# Editing a nanobody against a Lachnospiraceae core-binding domain

The target is a core-binding (CB) domain-containing protein from Lachnospiraceae, possibly just one domain of it.

Target sequence: MDDLLITDSSVKKLTVNTLFERYMATKNIKERTKKNYIRMWDYRIRNTLGNIRVVDFKTSHVRTFFSALSDEGLAHSTIKGLYGLLNPSFELAVEDGIIRKNPVTGTLGDYGAPAKEKEALILEQ

Starting nanobody (VHH): QVQLVESGGGLVQAGGSLRLSCAASGFTSRIKALYWYRQAPGKEREWVAAIYFRDDRIEYADSVKGRFTISRDNAKNTVYLQMNSLKPEDTAVYYCYVLGARTYWGQGTQVTVSA

Structure prediction before any mutation:
């Protein structure tokens, strides 16, 4: 387990949910925005990926999660939003020495319906 | 109708073994992975193990590594969790879980390990 660097039994029990809550506590953002992030987390992550211990968490968990959501038709922008919560949460775990390597980094680009197909719309590309 | 049915739980003395089964039916899209979770009384559910069907990769939580083994029977659409060298702290309701846009959980099977 080259991504495991822990010495304390309480840290061994730290879950992805608790890590996210710690990450949210570090953010200096409006309460409404924080509540919206928590709602996104609660809807998709809290009762699934959220219950995995940080020290057990693997890139496979994230890739499978995003792949399944993509196959069921969720847009890239929705999956990107979830990535935007997962990735910084795990970066905090790296910064705090809980794990050596962020298992989430780089998992986004393979999943979700491409926004470009939505429409012949777009000019801003 | 999507169903996940766990079975094989029971009472066993420490050091003993049990094999749990998870039978899956009713899925219309390809299942990418099946996870085992467990929930001890008064605690949150805890991830235990995974099998990834694309390449048969298997992963375990550190607390069960070396004692638990996943296998599968594609003809029966069933995944097994062989649990050896059981400890009292393995006592829990064990669930199988399939990740998708909607969450699919089984009903759970009780495992009780007496000292």
């Amino acid at each position: 387990m080259d991504d495991l660097l822990i010495t304390d039994s309480s840290v061994k029990k730290l879950t992805v949910n608790t890590l996210f809550e710690r990450y949210m506590a570090t953010k200096n953002i409006k309460e409404r925005t924080k509540k919206n992030y928590i709602r996104m987390w609660d809807y998709r992550i809290r009762n699934t990926l959220g219950n995995i211990r940080v020290v057990d968490f693997k890139t496979s968990h994230v890739r499978t999660f995003f792949s399944a959501l993509s196959d069921e038709g969720l847009a890239h922008s929705t999956i990107k939003g979830l990535y935007g919560l997962l990735n910084p949460s795990f970066e905090l775990a790296v910064e705090d020495g809980i794990i050596r390597k962020n298992p989430v980094t780089g998992t986004l680009g393979d999943y979700g319906a491409p926004a470009k197909e939505k429409e012949a719309l777009i000019l801003e590309q | 109708q999507v169903q996940l049915v766990e079975s094989g739980g029971g009472l066993v003395q420490a050091g003993g073994s049990l094999r749990l089964s998870c039978a899956a039916s009713g899925f219309t899209s390809r299942i990418k992975a099946l996870y085992w979770y467990r929930q001890a009384p008064g605690k949150e559910r805890e991830w235990v193990a995974a099998i990834y069907f694309r390449d048969d990769r298997i992963e375990y939580a550190d607390s069960v590594k070396g004692r638990f083994t996943i296998s599968r029977d594609n003809a029966k659409n069933t995944v097994y969790l062989q649990m050896n060298s059981l400890k009292p702290e393995d006592t829990a309701v064990y669930y199988c879980y399939v990740l998708g846009a909607r969450t699919y959980w089984g009903q759970g099977t009780q495992v009780t390990v007496s000292a």

The site is largely helical, running from the target's Thr48 to Glu72. It mixes polar residues (Ser60, His61, Thr64, Ser67), nonpolar ones (Phe65, Ala68) and acidic ones (Asp56, Asp71). Numbering is sequential along each chain, without an antibody scheme.

Every structure and change in binding described here is computed, not measured. Each mutant is built on and compared with the reference, the best design so far. Edited residues always belong to the binder, and the residues they touch to the target.

## 1. R57I and G100S

Arg57 in CDR2 hydrogen-bonds to the target's Ser60, while Gly100 in CDR3 grazes Ala68, Leu69 and Glu72. The predicted verdict on this mutant is an impaired binder.

It has no reliable pose. Isoleucine cannot supply arginine's hydrogen bond, and serine may fit poorly where glycine sat. The starting design remains the reference.

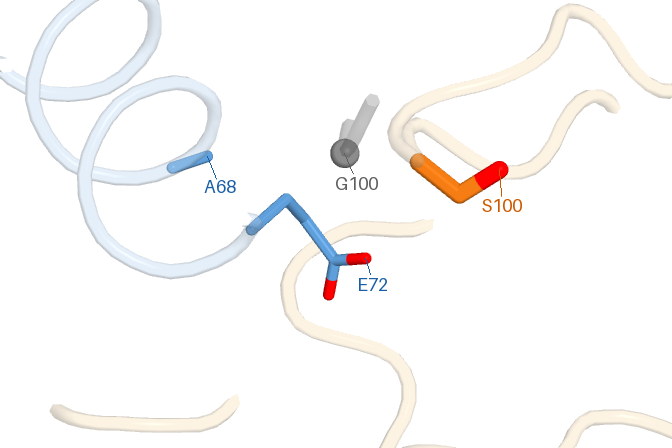
G100S near the target's Ala68 and Glu72, with the old side chain gray, the new one orange and target residues blue. Each close-up shows one of several predicted models, with close polar atoms joined by dashes; a bond that most other predictions lack is treated as absent in the text.

## 2. K32Q and Y97L

Lys32 in CDR1 lies along the target's Ser67, Ala68 and Asp71, hydrogen-bonding to the serine and forming a salt bridge with the aspartate. Tyr97 in CDR3 rests on Thr48. Predicted affinity following these edits turns out far lower.

The mutant cannot be placed with confidence. Neutral glutamine cannot form the salt bridge, a plausible cause, though leucine also changes the surface facing Thr48. Neither edit is kept.

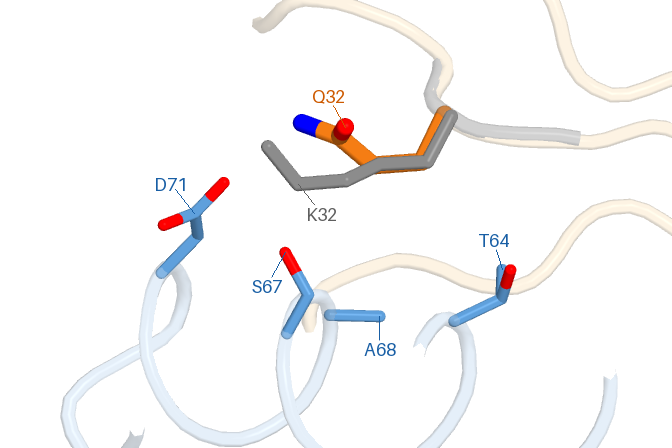
K32Q, laid onto the reference pose, beside the target's Ser67, Ala68 and Asp71.

## 3. A33I and Y52I

Ala33 in CDR1 just reaches the target's Thr64, and Tyr52 in CDR2 lies against Ser60 and Thr64. The bottom line is much poorer predicted binding.

No dependable pose emerges. Branched isoleucines may crowd Thr64 from position 33 while failing to replace the flat ring at 52. Both edits are dropped.

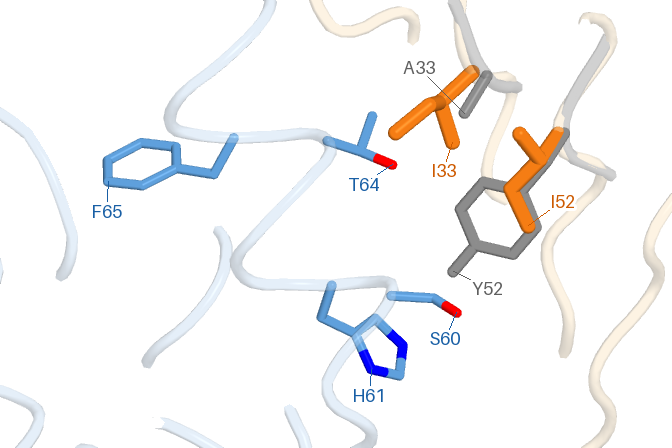
Y52I and A33I, laid onto the reference pose, near the target's Ser60 and Thr64.

## 4. Y35G and A101D

Tyr35 in CDR1 leans on the target's His61. Ala101 in CDR3 contacts Glu72 and hydrogen-bonds through its backbone to Arg44. Put simply, this mutant is expected to stick far less tightly.

Its placement is uncertain. Glycine probably leaves a gap over His61, and aspartate could be repelled by Glu72. The reference stands.

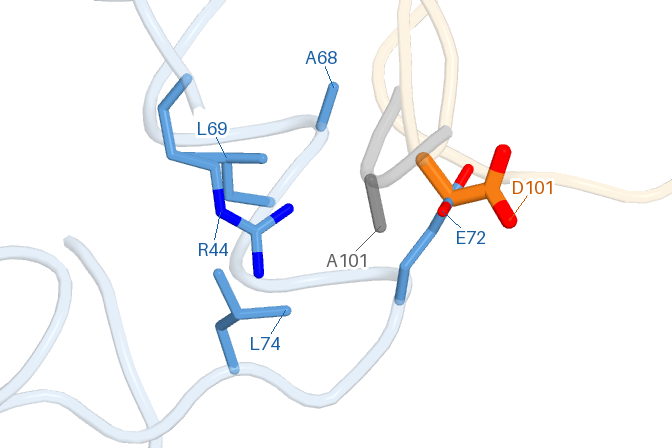
A101D, laid onto the reference pose, near the target's Arg44 and Glu72.

## 5. F53Y and T103Q

Neither Phe53 in CDR2 nor Thr103 in CDR3 touches the target consistently. The computed verdict is a greatly improved binder.

Tyr53 still has no lasting partner, Gln103 brushes Thr48 and Leu69, and the nanobody shifts on the target. The new pose may matter, since such light contacts hardly explain the gain. Both edits enter the reference.

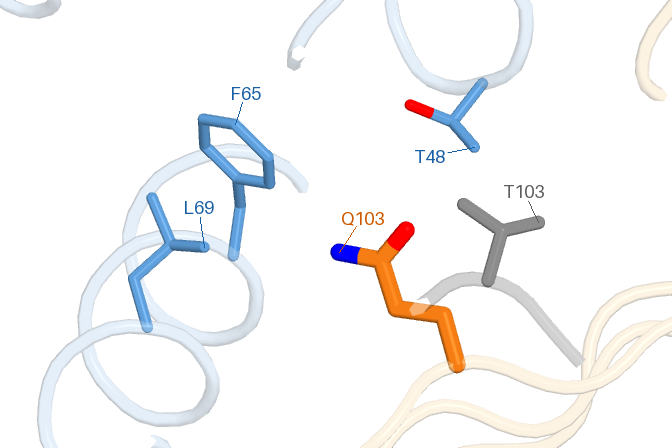
T103Q beside the target's Thr48, Phe65 and Leu69.

## 6. K32R and G100R

Lys32 retains its hold on the target's Ser67, Ala68 and Asp71, while Gly100 skims Ala68. Modelled affinity following these edits comes out far lower.

The pose becomes unreliable even though position 32 stays positive. Arginine's broader tip may not fit there, or a long side chain at 100 may collide with the helix. Neither edit is retained.

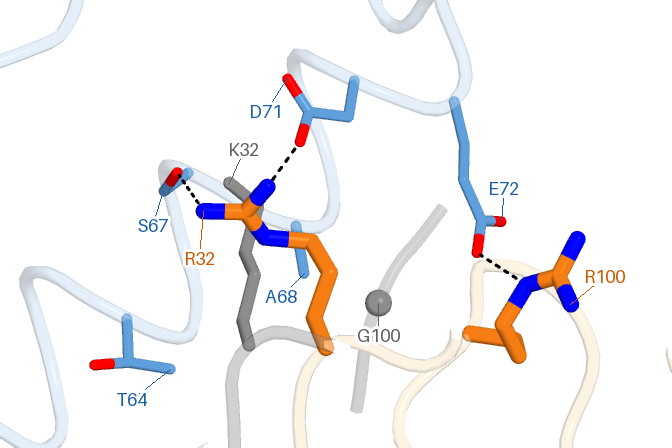
K32R and G100R near the target's Ser67, Ala68, Asp71 and Glu72.

## 7. K32H and Q103N

Lys32 pairs with the target's Asp71 and Ser67, and Gln103 lightly touches Thr48 and Leu69. The bottom line here is a large predicted loss of binding.

His32 covers the same patch and hydrogen-bonds to Asp71, but the salt bridge and Ser67 bond disappear. The shorter Asn103 only grazes Thr48. The pose also shifts, and the binder's framework Tyr37 loses its packing against Thr48. Any of these losses could contribute, and the reference is unchanged.

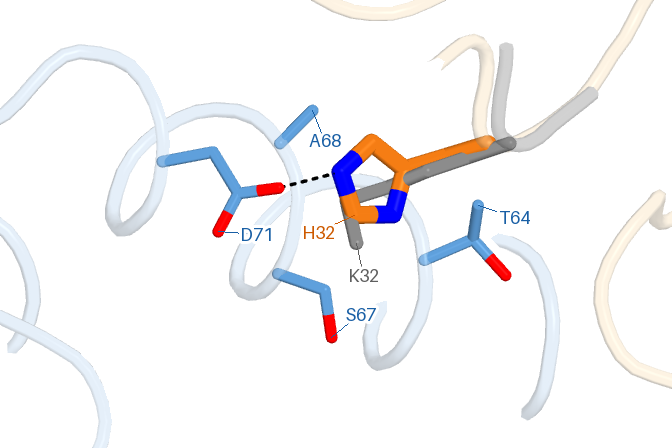
K32H beside the target's Ser67, Ala68 and Asp71.

## 8. L99I and R102G

In CDR3, Leu99 now sits against the target's Thr64 and Ala68, while Arg102 has no regular partner. Put simply, the nanobody is predicted to stick more tightly.

Ile99 rests on Thr64 alone, and Gly102 brushes Glu72. The contacts offer little explanation, although glycine's flexibility may help the loop settle. This mutant becomes the reference.

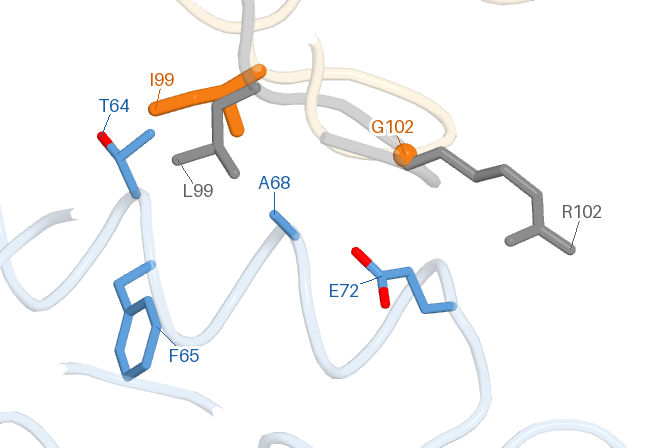
L99I and R102G near the target's Thr64, Ala68 and Glu72.

## 9. K32E and Y35L

Lys32 bridges to the target's Asp71, and Tyr35 covers His61. The predicted verdict is a severely impaired binder.

No trustworthy pose is found. Glutamate would bring a negative charge toward Asp71, likely turning attraction into repulsion, and leucine lacks a ring to lay against His61. Both edits are discarded.

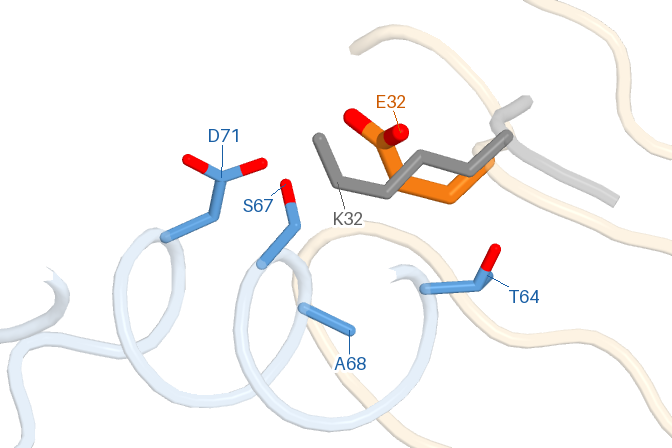
K32E beside the target's Ser67, Ala68 and Asp71.

## 10. Y52N and G100Y

Tyr52 lies across the target's Ser60 and Thr64 and now also hydrogen-bonds to Ser60. Gly100 skims Ala68. Computed affinity after these edits turns out much lower.

The mutant's position is unresolved. Asparagine may be too short to replace tyrosine, while a ring at 100 may find no room. The reference holds.

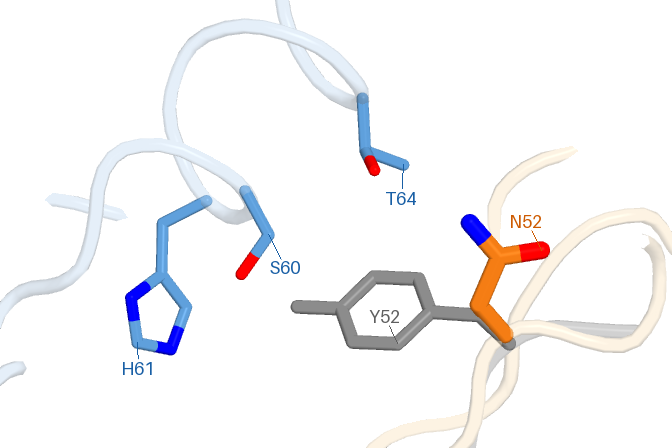
Y52N, laid onto the reference pose, near the target's Ser60 and Thr64.

## 11. Y35Q and R57Y

Tyr35 presses against the target's His61, while Arg57 by now only grazes Ser60. The bottom line is far poorer modelled binding.

Tyr57 grazes Ser60 much as arginine did, but Gln35 scarcely reaches His61. That points to the lost ring at 35, consistent with the glycine and leucine mutants, though none isolates it. Neither edit carries forward.

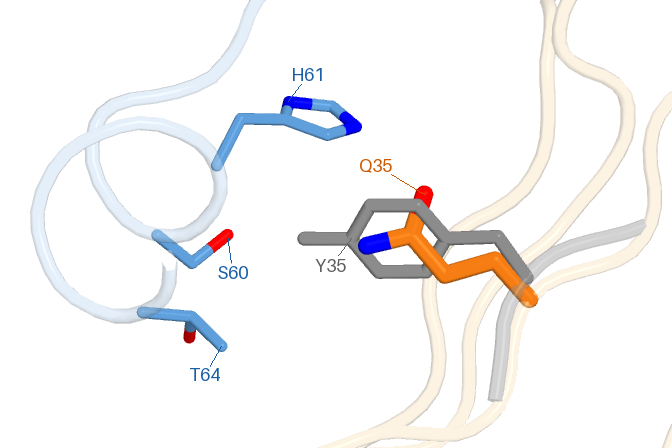
Y35Q near the target's Ser60, His61 and Thr64.

## 12. Y97Q and Q103I

Tyr97 rests on the target's Thr48, and Gln103 brushes Thr48 and Glu72. In short, this mutant is expected to hold the target less tightly.

Ile103 settles against Thr48 and Phe65, but Gln97 makes only glancing contact with Thr48. Elsewhere, the binder's Tyr37 loses its packing on Thr48, and Tyr52 its bond to Ser60. The new nonpolar contact apparently cannot offset these losses, so the reference stays.

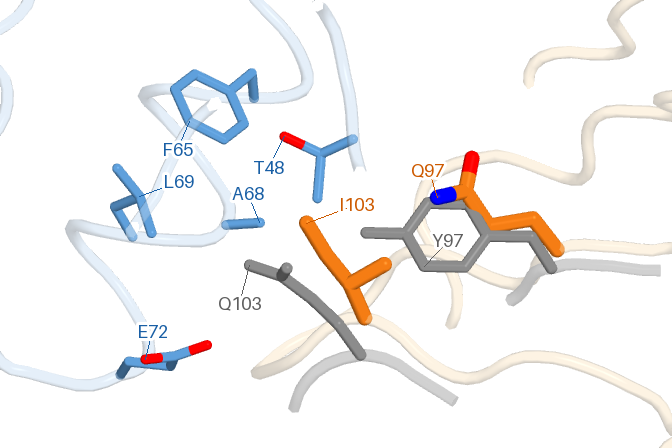
Q103I and Y97Q near the target's Thr48 and Phe65.

## 13. E59N and Y97N

Glu59 in CDR2 lies against the target's Lys58 and hydrogen-bonds to Ser60. Tyr97 contacts Thr48. The verdict, as modelled, is a greatly impaired binder.

Asn59 keeps the Ser60 bond but no longer lies against Lys58, and Asn97 has no stable partner. Both replacements are probably too short, and position 59 also gives up a negative charge near a lysine. Both are set aside.

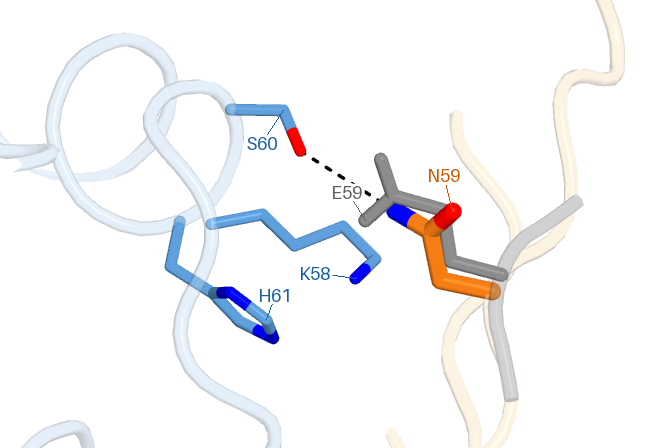
E59N near the target's Lys58 and Ser60.

## 14. K32N and E59N

Lys32 engages the target's Ser67, Ala68 and Asp71, while Glu59 meets Lys58 and Ser60. Predicted affinity with these edits is far lower.

The mutant has no convincing pose. Each edit swaps a long, charged side chain for a short, neutral one, plausibly loosening two separate parts of the interface. The reference is retained.

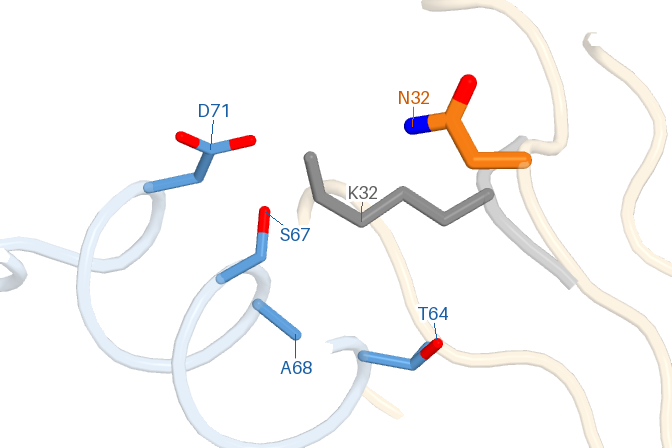
K32N, laid onto the reference pose, beside the target's Ser67 and Asp71.

## 15. I99P and G100A

Ile99 sits on the target's Thr64, and Gly100 skims Ala68. The bottom line is that predicted binding is essentially unaffected.

Pro99 keeps the Thr64 contact, and Ala100 lightly touches Phe65, Ala68, Leu69 and Glu72. The binder's Ala101 gains backbone hydrogen bonds to Arg44 and Glu72, and Gln103 bonds to the backbone of the target's Tyr43, but Tyr37 loses contact with Asn51. Extra hydrogen bonds need not yield a net gain, perhaps because they displace bonds to water. The edits are not adopted.

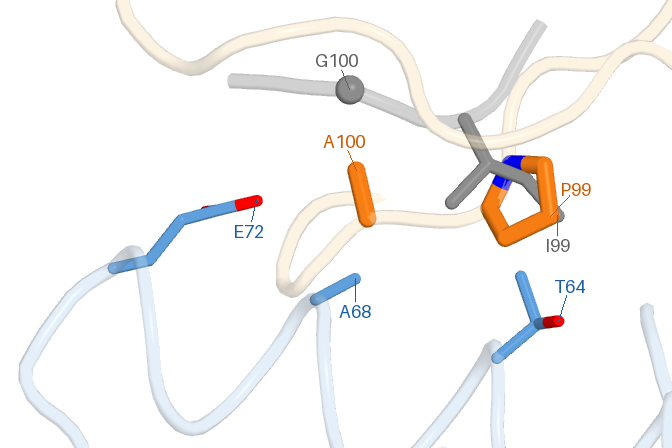
I99P and G100A near the target's Thr64, Ala68 and Glu72.

## 16. K32W and G102K

Lys32 forms its salt bridge with the target's Asp71, while Gly102 brushes Glu72. Put simply, these edits are predicted to make the nanobody stick less tightly.

Trp32 covers Ser67, Ala68 and Asp71 and hydrogen-bonds to Asp71, without the salt bridge or Ser67 bond. Lys102 finds no consistent partner. The binder's Ala101 gains contact with Asp71, but Tyr37 loses Asn51 and Tyr52 its Ser60 bond. A large ring seems to replace lysine only partly, and the reference stands.

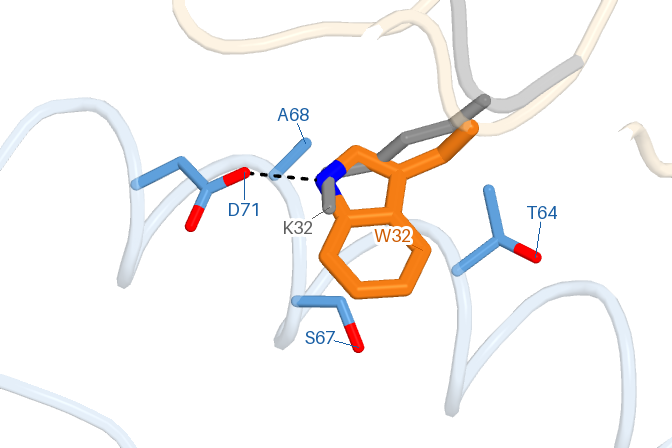
K32W beside the target's Ser67, Ala68 and Asp71.

## 17. K32A and Y97W

Lys32 spans the target's Ser67, Ala68 and Asp71, and Tyr97 leans on Thr48. The computed verdict is a badly impaired binder.

Its pose cannot be pinned down. Alanine offers neither lysine's reach nor its charge, and tryptophan may crowd Thr48. Neither edit is kept.

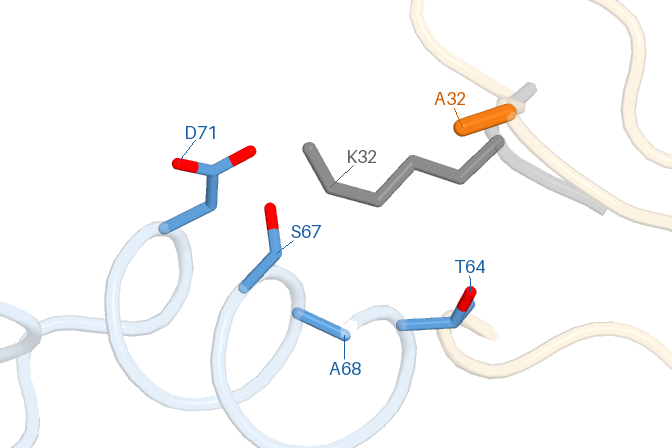
K32A, laid onto the reference pose, beside the target's Ser67 and Asp71.

## 18. Y97L and I99W

Tyr97 rests on the target's Thr48, and Ile99 on Thr64. Predicted affinity following these edits turns out higher.

Leu97 only grazes Thr48, but Trp99 spreads across Thr48, Thr64, Phe65 and Ala68. The binder's Ala101 gains contact with Asp71, and Gly102 forms a backbone-to-backbone hydrogen bond with Ala68. The broad indole ring likely fills this patch better, perhaps using room freed by leucine. Y97L being tolerated here also casts suspicion on K32Q in mutant 2. Both edits join the reference.

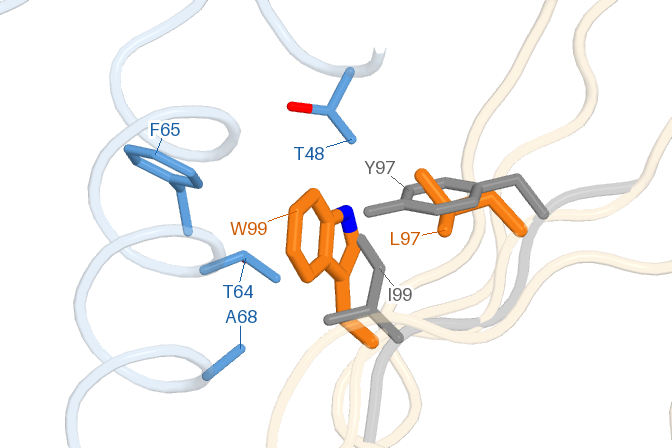
I99W and Y97L near the target's Thr48, Thr64, Phe65 and Ala68.

## What this target wants from a binder

The best design is mutant 18, carrying F53Y, Y97L, I99W, R102G and T103Q. Its interface is confidently modelled, and its predicted binding is far better than the starting design's.

Final sequence: QVQLVESGGGLVQAGGSLRLSCAASGFTSRIKALYWYRQAPGKEREWVAAIYYRDDRIEYADSVKGRFTISRDNAKNTVYLQMNSLKPEDTAVYYCLVWGAGQYWGQGTQVTVSA

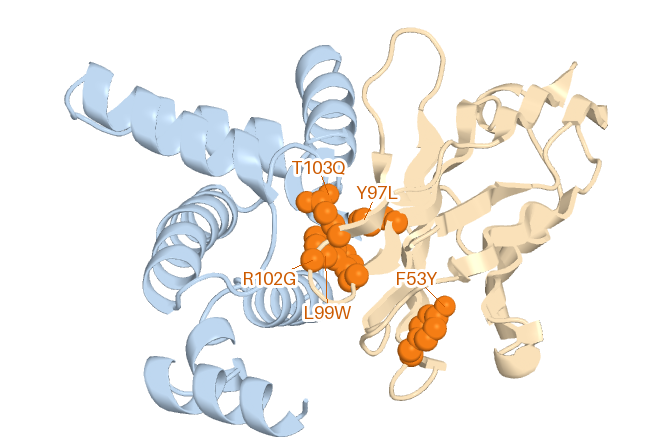
The final complex, with the target pale blue, the binder pale orange and side chains that differ from the start as orange spheres.

Because all edits came in pairs, preferences at single positions are inferences. The predictions favor lysine at binder position 32, facing the target's Ser67 and Asp71: every mutant replacing it fares worse. They also favor Tyr35 against His61, Tyr52 across Ser60 and Thr64, and Glu59 beside Lys58 and Ser60.

In CDR3, they favor a broad aromatic at 99 paired with leucine at 97, glycine or alanine at 100, alanine at 101, glycine at 102 and glutamine at 103. Tyr53 accompanies the large gain without an evident contact.

The unedited framework also carries the modelled interface. The binder's Tyr37 meets Thr48 and Asn51, Glu46 forms a salt bridge with Arg53, and Trp47 covers Ile52, Asp56 and His61. Its Asp62 hydrogen-bonds through the backbone to Asp56, despite their like charges.

The predictions argue against acidic residues facing Asp71 or Glu72, bulk at 100, polar amides at 97, and removing the rings at 35 and 52.